# Side-chain replacements in an antibody Fv against a phage structural protein

The starting design is an antibody Fv set against the helices and an adjoining strand and loop of a virion structural protein from an unclassified Caudoviricetes phage (possibly just one domain of it). Every structure and outcome here comes from computation, with nothing measured at the bench.

Target: MFASIKEWFRNHVRTIRIAKLEEKHRKDVKAFLDKIDKWGLTVRKGRVVGNAKDISISNDARVELEVEYKTIVWEHQQALKAL

Starting design: VH: QVQLQQSGTELKKPGASVKISCKATGYYFEVYAMEWIKQRPGHGLEWIGEIQPYHGKTNYNENFKGKATFTANTSSNTVYMQLSSLTSEDSAVYYCARSDGFGTLEYWGQGTLVTVSA VL: DIVMTQSQKFMSTSVGDRVSVTCKASQNIGDDFAWYQEKPGQSPKTLIYSATTRASGVPDRFTGSASGTDFTLTITNVQSEDLAEYFCQQSYSDPDTFGGGTKLEIK

Predicted complex (target, then binder):
Amino acid sequence: MFASIKEWFRNHVRTIRIAKLEEKHRKDVKAFLDKIDKWGLTVRKGRVVGNAKDISISNDARVELEVEYKTIVWEHQQALKAL
Amino acid sequence: QVQLQQSGTELKKPGASVKISCKATGYYFEVYAMEWIKQRPGHGLEWIGEIQPYHGKTNYNENFKGKATFTANTSSNTVYMQLSSLTSEDSAVYYCARSDGFGTLEYWGQGTLVTVSA
Amino acid sequence: DIVMTQSQKFMSTSVGDRVSVTCKASQNIGDDFAWYQEKPGQSPKTLIYSATTRASGVPDRFTGSASGTDFTLTITNVQSEDLAEYFCQQSYSDPDTFGGGTKLEIK
Repeated sequence: MFASIKEWFRNHVRTIRIAKLEEKHRKDVKAFLDKIDKWGLTVRKGRVVGNAKDISISNDARVELEVEYKTIVWEHQQALKAL
Repeated sequence: QVQLQQSGTELKKPGASVKISCKATGYYFEVYAMEWIKQRPGHGLEWIGEIQPYHGKTNYNENFKGKATFTANTSSNTVYMQLSSLTSEDSAVYYCARSDGFGTLEYWGQGTLVTVSA
Repeated sequence: DIVMTQSQKFMSTSVGDRVSVTCKASQNIGDDFAWYQEKPGQSPKTLIYSATTRASGVPDRFTGSASGTDFTLTITNVQSEDLAEYFCQQSYSDPDTFGGGTKLEIK
């Protein structure tokens, strides 16, 4: 009886931690998308692409943004694995 | 946790249309692409396309242009796929799935069976 | 379109065995590759992403590997619950494409 109660609490705590990680991740990605949307950019399959307007961005800036996005996603995946 | 709940089984006649819903829960919606997948016995899995709820933009597999139409309702955390001019070739299980941001399908809905028969 | 070929449509094995499911891409796709598991009566589940990385909650007896355009899912110490169909997928170029699937039976 006490062992099954401990298991219930452990699962409940894990569920809360997952929900917090998902909410943080949603906010991080939204902030990134809001930032690049100002420049007419979005992300598709990990790549920074134009939003259908004539938008010019240097290759260095594009790579930097792609690294930033990939880091956000990668860190979230690692945090989920560590639970 | 993130869950994708799809609408129920559909029985349709040729020439009709159907609209399948996929509701996201668990703080998922808006920032990831939602993908749609068709599964028929003997034909495996086919990517239909995607919608990005953040801006509502869609990308379709060429084979499904004119057949499938995606929409999103951000206030209800729901995406929709409409299939038009149904034929027996549209009889399948249809899945919605959330992308991981790199194109991998991370979370899958339970599937919606569509059956088209005279 | 990029063709993903799973030449083994059916495989039969026993509990405790080692089995490998293969998938070949028709061109270089880097690591934009994933393995999915579909158990009877359940929706698909992600096993491996980025060709070699296990998804959260996937046992370490599942291993993804790649050599050029040849991708392999290896299952060691096969368990009865591994009865499923296994699909590969590329996400390198539109349209995303899947392998035809490999049904694994446990005897």

HC and LC mark the binder's heavy and light chains, each numbered sequentially rather than by an antibody scheme. Residues without a chain label belong to the target.

CDR-H1 and HC Tyr54 lie along the helix running through Glu22 to Asp37. CDR-H3 reaches Gly46 and a second helix at Lys70 and Val73, while HC Glu50, LC Asp94 and LC Asp96 pair with Arg44 and Lys45. Each variant is built on and compared with the reference, meaning the best design so far.

## 1. HC G101L, HC G103W, LC D32I

HC Gly101 hydrogen-bonds through its backbone to Gly46 and Tyr69, HC Gly103 grazes Lys45, and LC Asp32 grazes Arg47. The binder with these replacements is a far weaker predicted hit than the reference. No reliable pose emerges. Two bulky side chains may overcrowd CDR-H3, though the three changes cannot be separated.

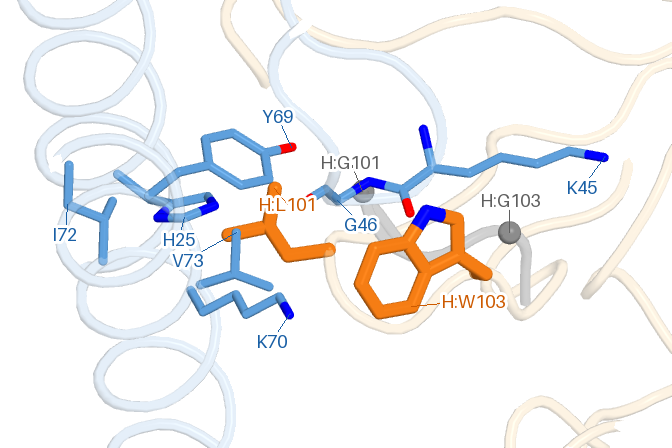
HC G101L and G103W laid onto the reference pose near Lys45, Gly46 and Tyr69, with old side chains gray, new ones orange and target residues blue. Throughout, dashed lines are the polar contacts of just the one model drawn; the text counts only contacts that most of the models share.

## 2. HC E50D, HC E106R, LC D96Y

HC Glu50 and LC Asp96 form salt bridges with Arg44 and Lys45 respectively, and HC Glu106 brushes Leu80. According to the prediction, this variant binds far worse than the reference. The model cannot place it with confidence. Shortening one acid and removing two plausibly spoils the match to a basic patch.

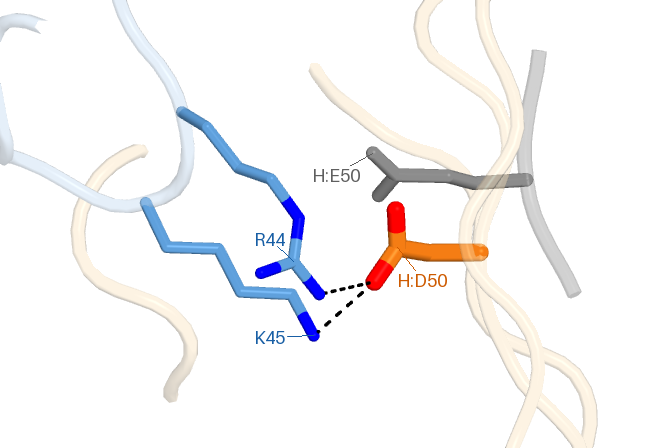
HC E50D with Arg44 and Lys45.

## 3. HC K57N, HC N59S

In CDR-H2, HC Lys57 hydrogen-bonds to the Asn51 backbone and HC Asn59 rests against Arg44. The variant behaves as an improved binder in the model and becomes the reference. HC Asn57 hydrogen-bonds to Asn51, and HC Ser59 to Arg44. The added bond and the removal of a positive charge near Arg44 could both help.

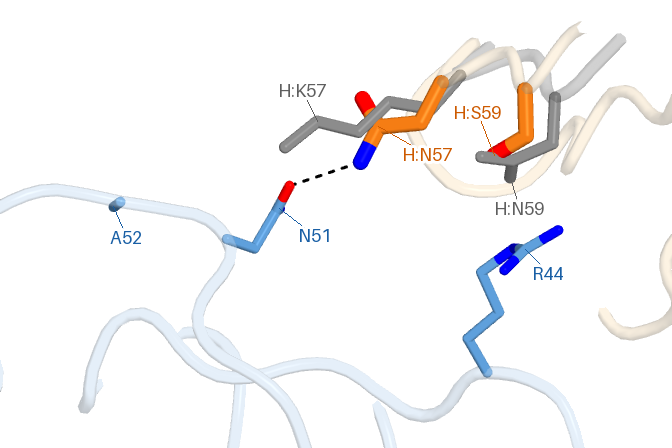
HC K57N and N59S with Arg44, Asn51 and Ala52.

## 4. HC Y32K, HC Y54L, HC S59A

HC Tyr32 packs against and hydrogen-bonds to His25, HC Tyr54 touches Leu33 and bonds to Asp34, and HC Ser59 bonds to Arg44. In this binder, the replacements leave predicted binding about the same, so the reference stays.

HC Lys32 finds no steady partner, HC Leu54 lies against Lys30 and Leu33, and HC Ala59 against Arg44. HC His55 switches its hydrogen bond from Thr42 to Asp34, perhaps compensating for the lost tyrosine hydroxyl.

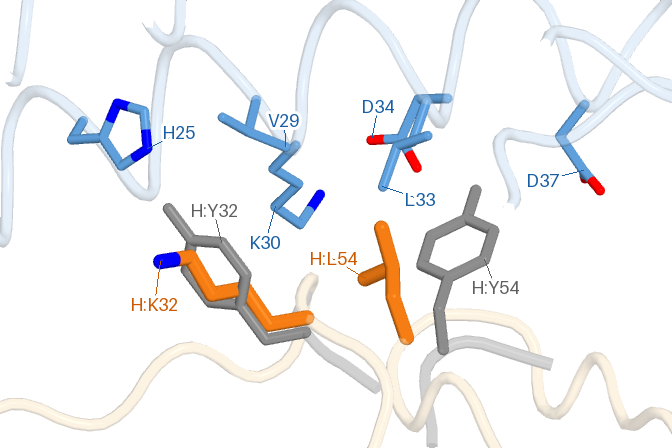
HC Y54L and Y32K with His25, Lys30, Leu33 and Asp34.

## 5. HC Q52N, HC N57L, LC Y49N

Here the replacements affect HC Gln52, bonded to the Val43 backbone, HC Asn57, bonded to Asn51, and LC Tyr49, just reaching Gln77. Predicted binding is essentially unaffected, and none is kept. Both new asparagines lack steady contacts, while HC Leu57 packs against Asn51. Neither original hydrogen bond appears indispensable.

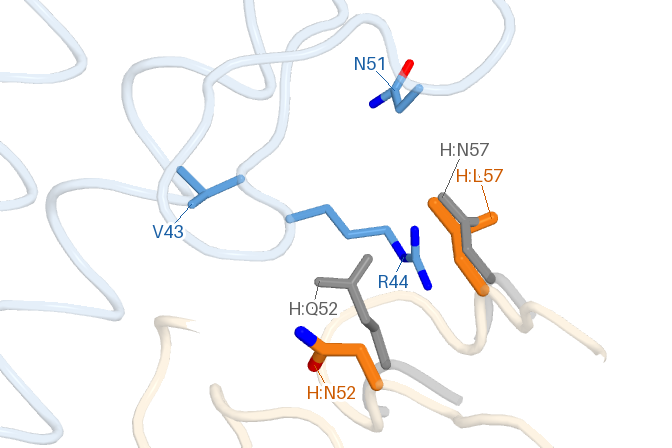
HC N57L and Q52N with Val43, Arg44 and Asn51.

## 6. HC S59G, HC G101I, LC Y49D

These replacements involve HC Ser59's bond to Arg44, HC Gly101's backbone bonds to Gly46 and Tyr69, and LC Tyr49's light touch on Gln77. Their predicted consequence is that binding worsens sharply. No dependable pose results. Other changes at HC 59 and LC 49 are tolerated, so suspicion falls on HC 101, where a side chain may obstruct the close backbone approach.

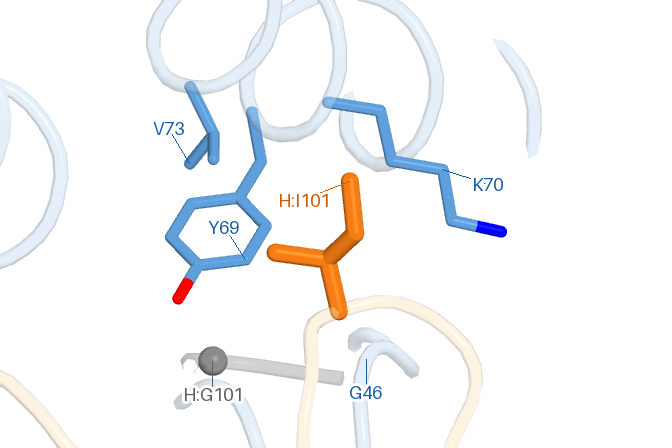
HC G101I with Gly46, Tyr69, Lys70 and Val73.

## 7. HC E30D, HC H55N, HC S99D

In the reference, HC Glu30 only skims Lys30, HC His55 packs against and bonds to Thr42, and HC Ser99 has no steady partner. The binder with these replacements is a stronger predicted hit and becomes the reference.

HC Asp30 forms a salt bridge with Arg26, HC Asn55 keeps the Thr42 bond, and HC Asp99 sits at the edge of Lys45. Elsewhere, HC Tyr32 trades its His25 bond for one to Glu22, and HC Asp100 bonds to Gln77. Better placement of negative charge is a plausible explanation, though no replacement is isolated.

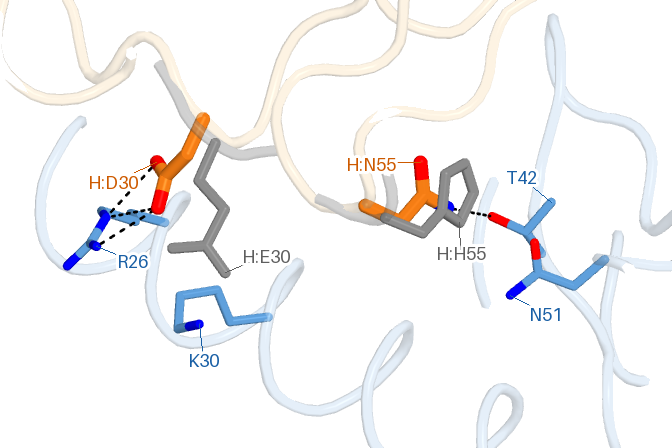
HC E30D and H55N with Arg26, Lys30, Thr42 and Asn51.

## 8. HC Y27H, HC F29I

Neither HC Tyr27 nor HC Phe29, both in CDR-H1, contacts the target steadily. According to the prediction, this variant binds better than the reference, and takes its place.

HC His27 only grazes Glu22, and HC Ile29 still has no lasting contact, so direct contacts do not explain the gain. The loop may settle differently: HC Val31 gains Leu33 and HC Tyr54 gains contacts with Leu33 and Asp37, while HC Tyr28 leaves Glu22 and Glu23.

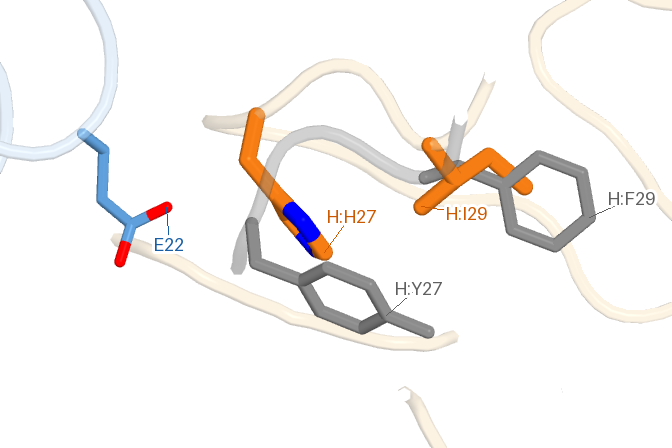
HC Y27H and F29I with Glu22.

## 9. HC D30N, HC F102Y

HC Asp30 pairs with Arg26, and HC Phe102 nestles against Gly46, Tyr69, Lys70 and Val73. The variant behaves as a badly compromised binder in the model. HC Asn30 hardly reaches Arg26, whereas HC Tyr102 keeps most of the packing. Bonds from HC Glu106 to Gln77 and HC Tyr107 to Glu22 also disappear. The lost salt bridge is the likelier cause, since asparagine retains aspartate's shape without its charge.

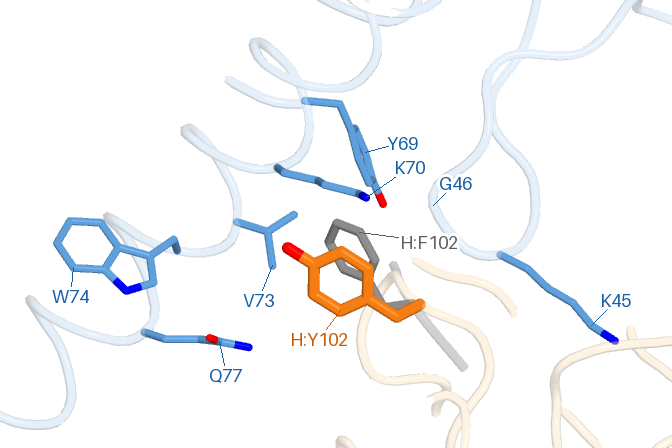
HC F102Y with Gly46, Tyr69, Lys70 and Val73.

## 10. HC G103P, LC D96Y

HC Gly103 lies at the fringe of Lys45, which forms a salt bridge with LC Asp96. In this binder, the replacements greatly reduce predicted binding.

HC Pro103 still only grazes Lys45. LC Tyr96 packs against that lysine and hydrogen-bonds to Arg44. HC Glu35 and HC Asp99 now pair with Lys45, but contacts with Leu33 are lost. Either proline's rigidity or the exchange of an acid for a bulky ring could be responsible.

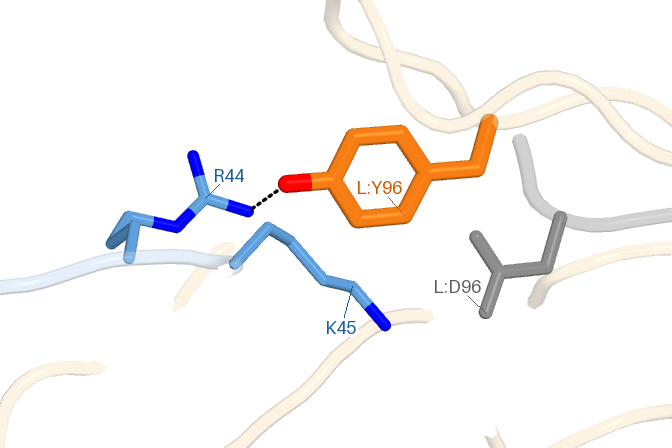
LC D96Y with Arg44 and Lys45.

## 11. HC R98G, HC G103E

Here the changes fall on HC Arg98, salt-bridged to Glu22, and HC Gly103, brushing Lys45. Predicted binding is severely diminished. HC Gly98 loses touch with the target, HC Glu103 packs against Lys45, and the pose shifts, giving up contacts with Leu33 and Asp37. A missing anchor, a crowded loop, or both may explain this.

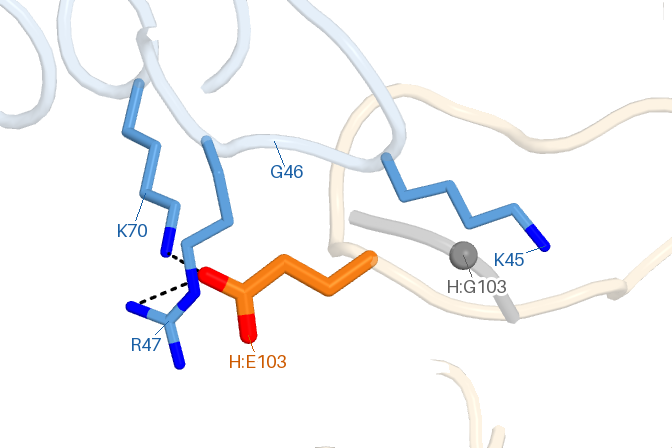
HC G103E with Lys45, Gly46, Arg47 and Lys70, with the old binder laid onto the new pose.

## 12. HC E50H, HC F102L, LC Y49Q

These replacements involve HC Glu50's salt bridge to Arg44, HC Phe102's packing site around Val73, and LC Tyr49's contact with Gln77. Predicted binding holds about level, and the reference stays.

HC His50 hydrogen-bonds to Arg44, HC Leu102 retains Lys70 and Val73, and LC Gln49 still meets Gln77. A neutral partner may suffice at HC 50 because LC Asp94 also serves Arg44.

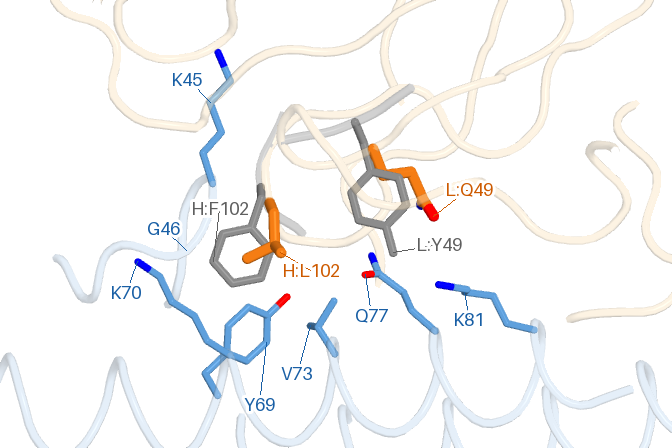
HC F102L and LC Y49Q with Lys70, Val73, Gln77 and Lys81.

## 13. HC F102Y, LC T53W

HC Phe102 sits against Gly46, Tyr69, Lys70 and Val73, while LC Thr53 skims Lys81. The binder with these replacements is a comparable predicted hit and is not carried forward. HC Tyr102 keeps that packing and adds a bond to the Lys70 backbone, while LC Trp53 remains peripheral. Tyrosine's tolerance here strengthens the case against HC D30N in variant 9.

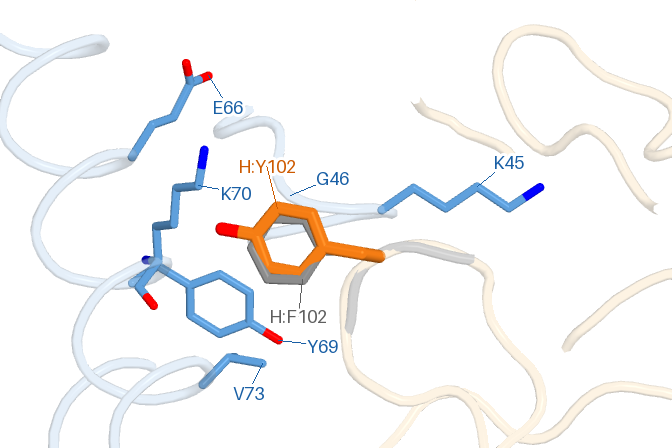
HC F102Y with Gly46, Glu66, Tyr69, Lys70 and Val73.

## 14. HC Y28L, HC G103R, LC D94T

HC Tyr28 leans on Arg26, HC Gly103 grazes Lys45, and LC Asp94 pairs with both Arg44 and Lys45. According to the prediction, this variant binds far worse than the reference.

The pose shifts. HC Leu28 and HC Arg103 have no steady partners, and LC Thr94 merely packs against Arg44. Removing an acid and adding a base near this positive patch probably hurts, as may losing glycine's small size and flexibility.

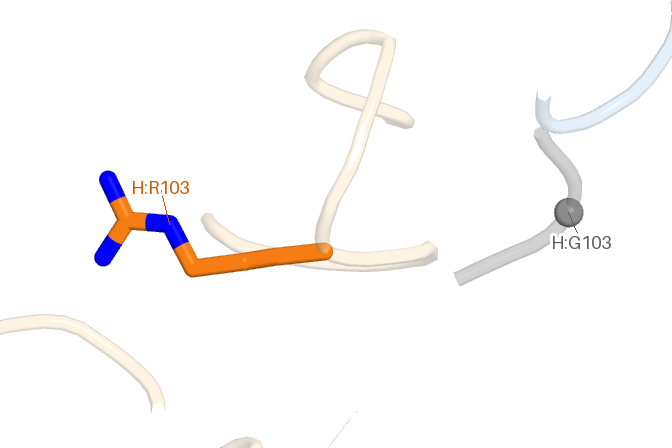
HC G103R with the old binder laid onto the new pose, and no target residue close enough to draw.

## 15. HC V31I, HC F102L

HC Val31 fits among Arg26, Val29, Lys30 and Leu33, and HC Phe102 spans Gly46, Tyr69, Lys70 and Val73. In the model, the variant behaves as a binder roughly equivalent to the reference, which stays. HC Ile31 exchanges Leu33 for His25, and HC Leu102 retains only Val73. Both sites seem to accept some variation in hydrophobic shape.

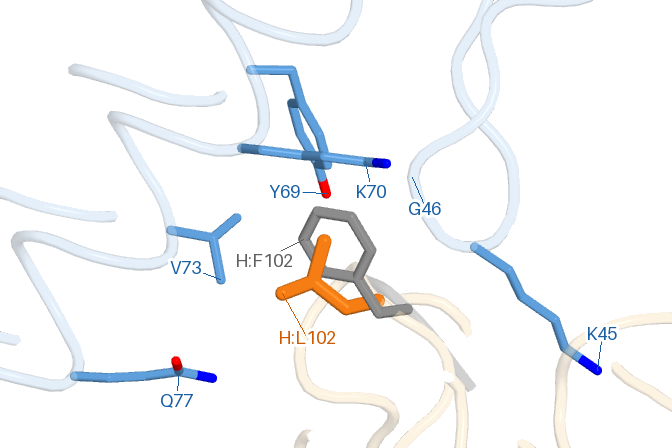
HC F102L with Gly46, Tyr69, Lys70 and Val73.

## What this target wants from a binder

The best design is variant 8, carrying HC Y27H, F29I, E30D, H55N, K57N, N59S and S99D. It is predicted to bind far better than the start, with a confidently modelled interface.

Final design: VH: QVQLQQSGTELKKPGASVKISCKATGHYIDVYAMEWIKQRPGHGLEWIGEIQPYNGNTSYNENFKGKATFTANTSSNTVYMQLSSLTSEDSAVYYCARDDGFGTLEYWGQGTLVTVSA VL: DIVMTQSQKFMSTSVGDRVSVTCKASQNIGDDFAWYQEKPGQSPKTLIYSATTRASGVPDRFTGSASGTDFTLTITNVQSEDLAEYFCQQSYSDPDTFGGGTKLEIK

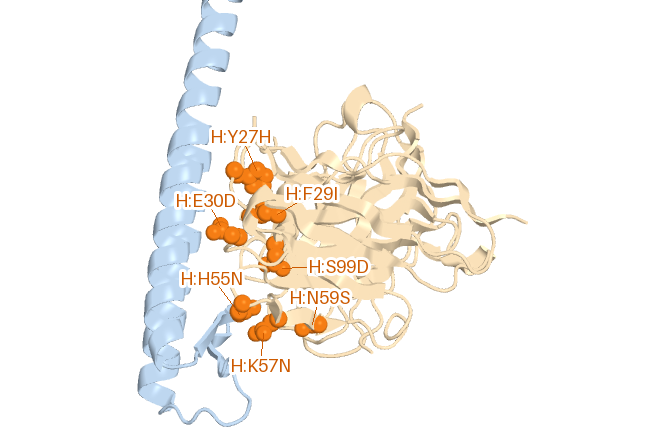
The final complex, with the target pale blue, the binder pale orange and side chains that differ from the start as orange spheres.

The predictions favor complementary charges: HC Asp30 facing Arg26, LC Asp94 and LC Asp96 facing Arg44 and Lys45, and HC Arg98 facing Glu22. They favor hydrophobic packing from HC 31 onto the Val29 and Leu33 surface, and from HC 102 onto Val73, where phenylalanine, tyrosine and leucine all fit. Small polar side chains at HC 55, 57 and 59 suit Thr42, Asn51 and Arg44, though the last two positions also tolerate nonpolar ones. Histidine and isoleucine at HC 27 and 29 are favored as a pair, probably indirectly.

The changes to avoid are removing those four charged anchors and replacing HC Gly101 or HC Gly103. Every variant that does either is predicted to bind far worse, although each carries several replacements, so individual blame remains an inference.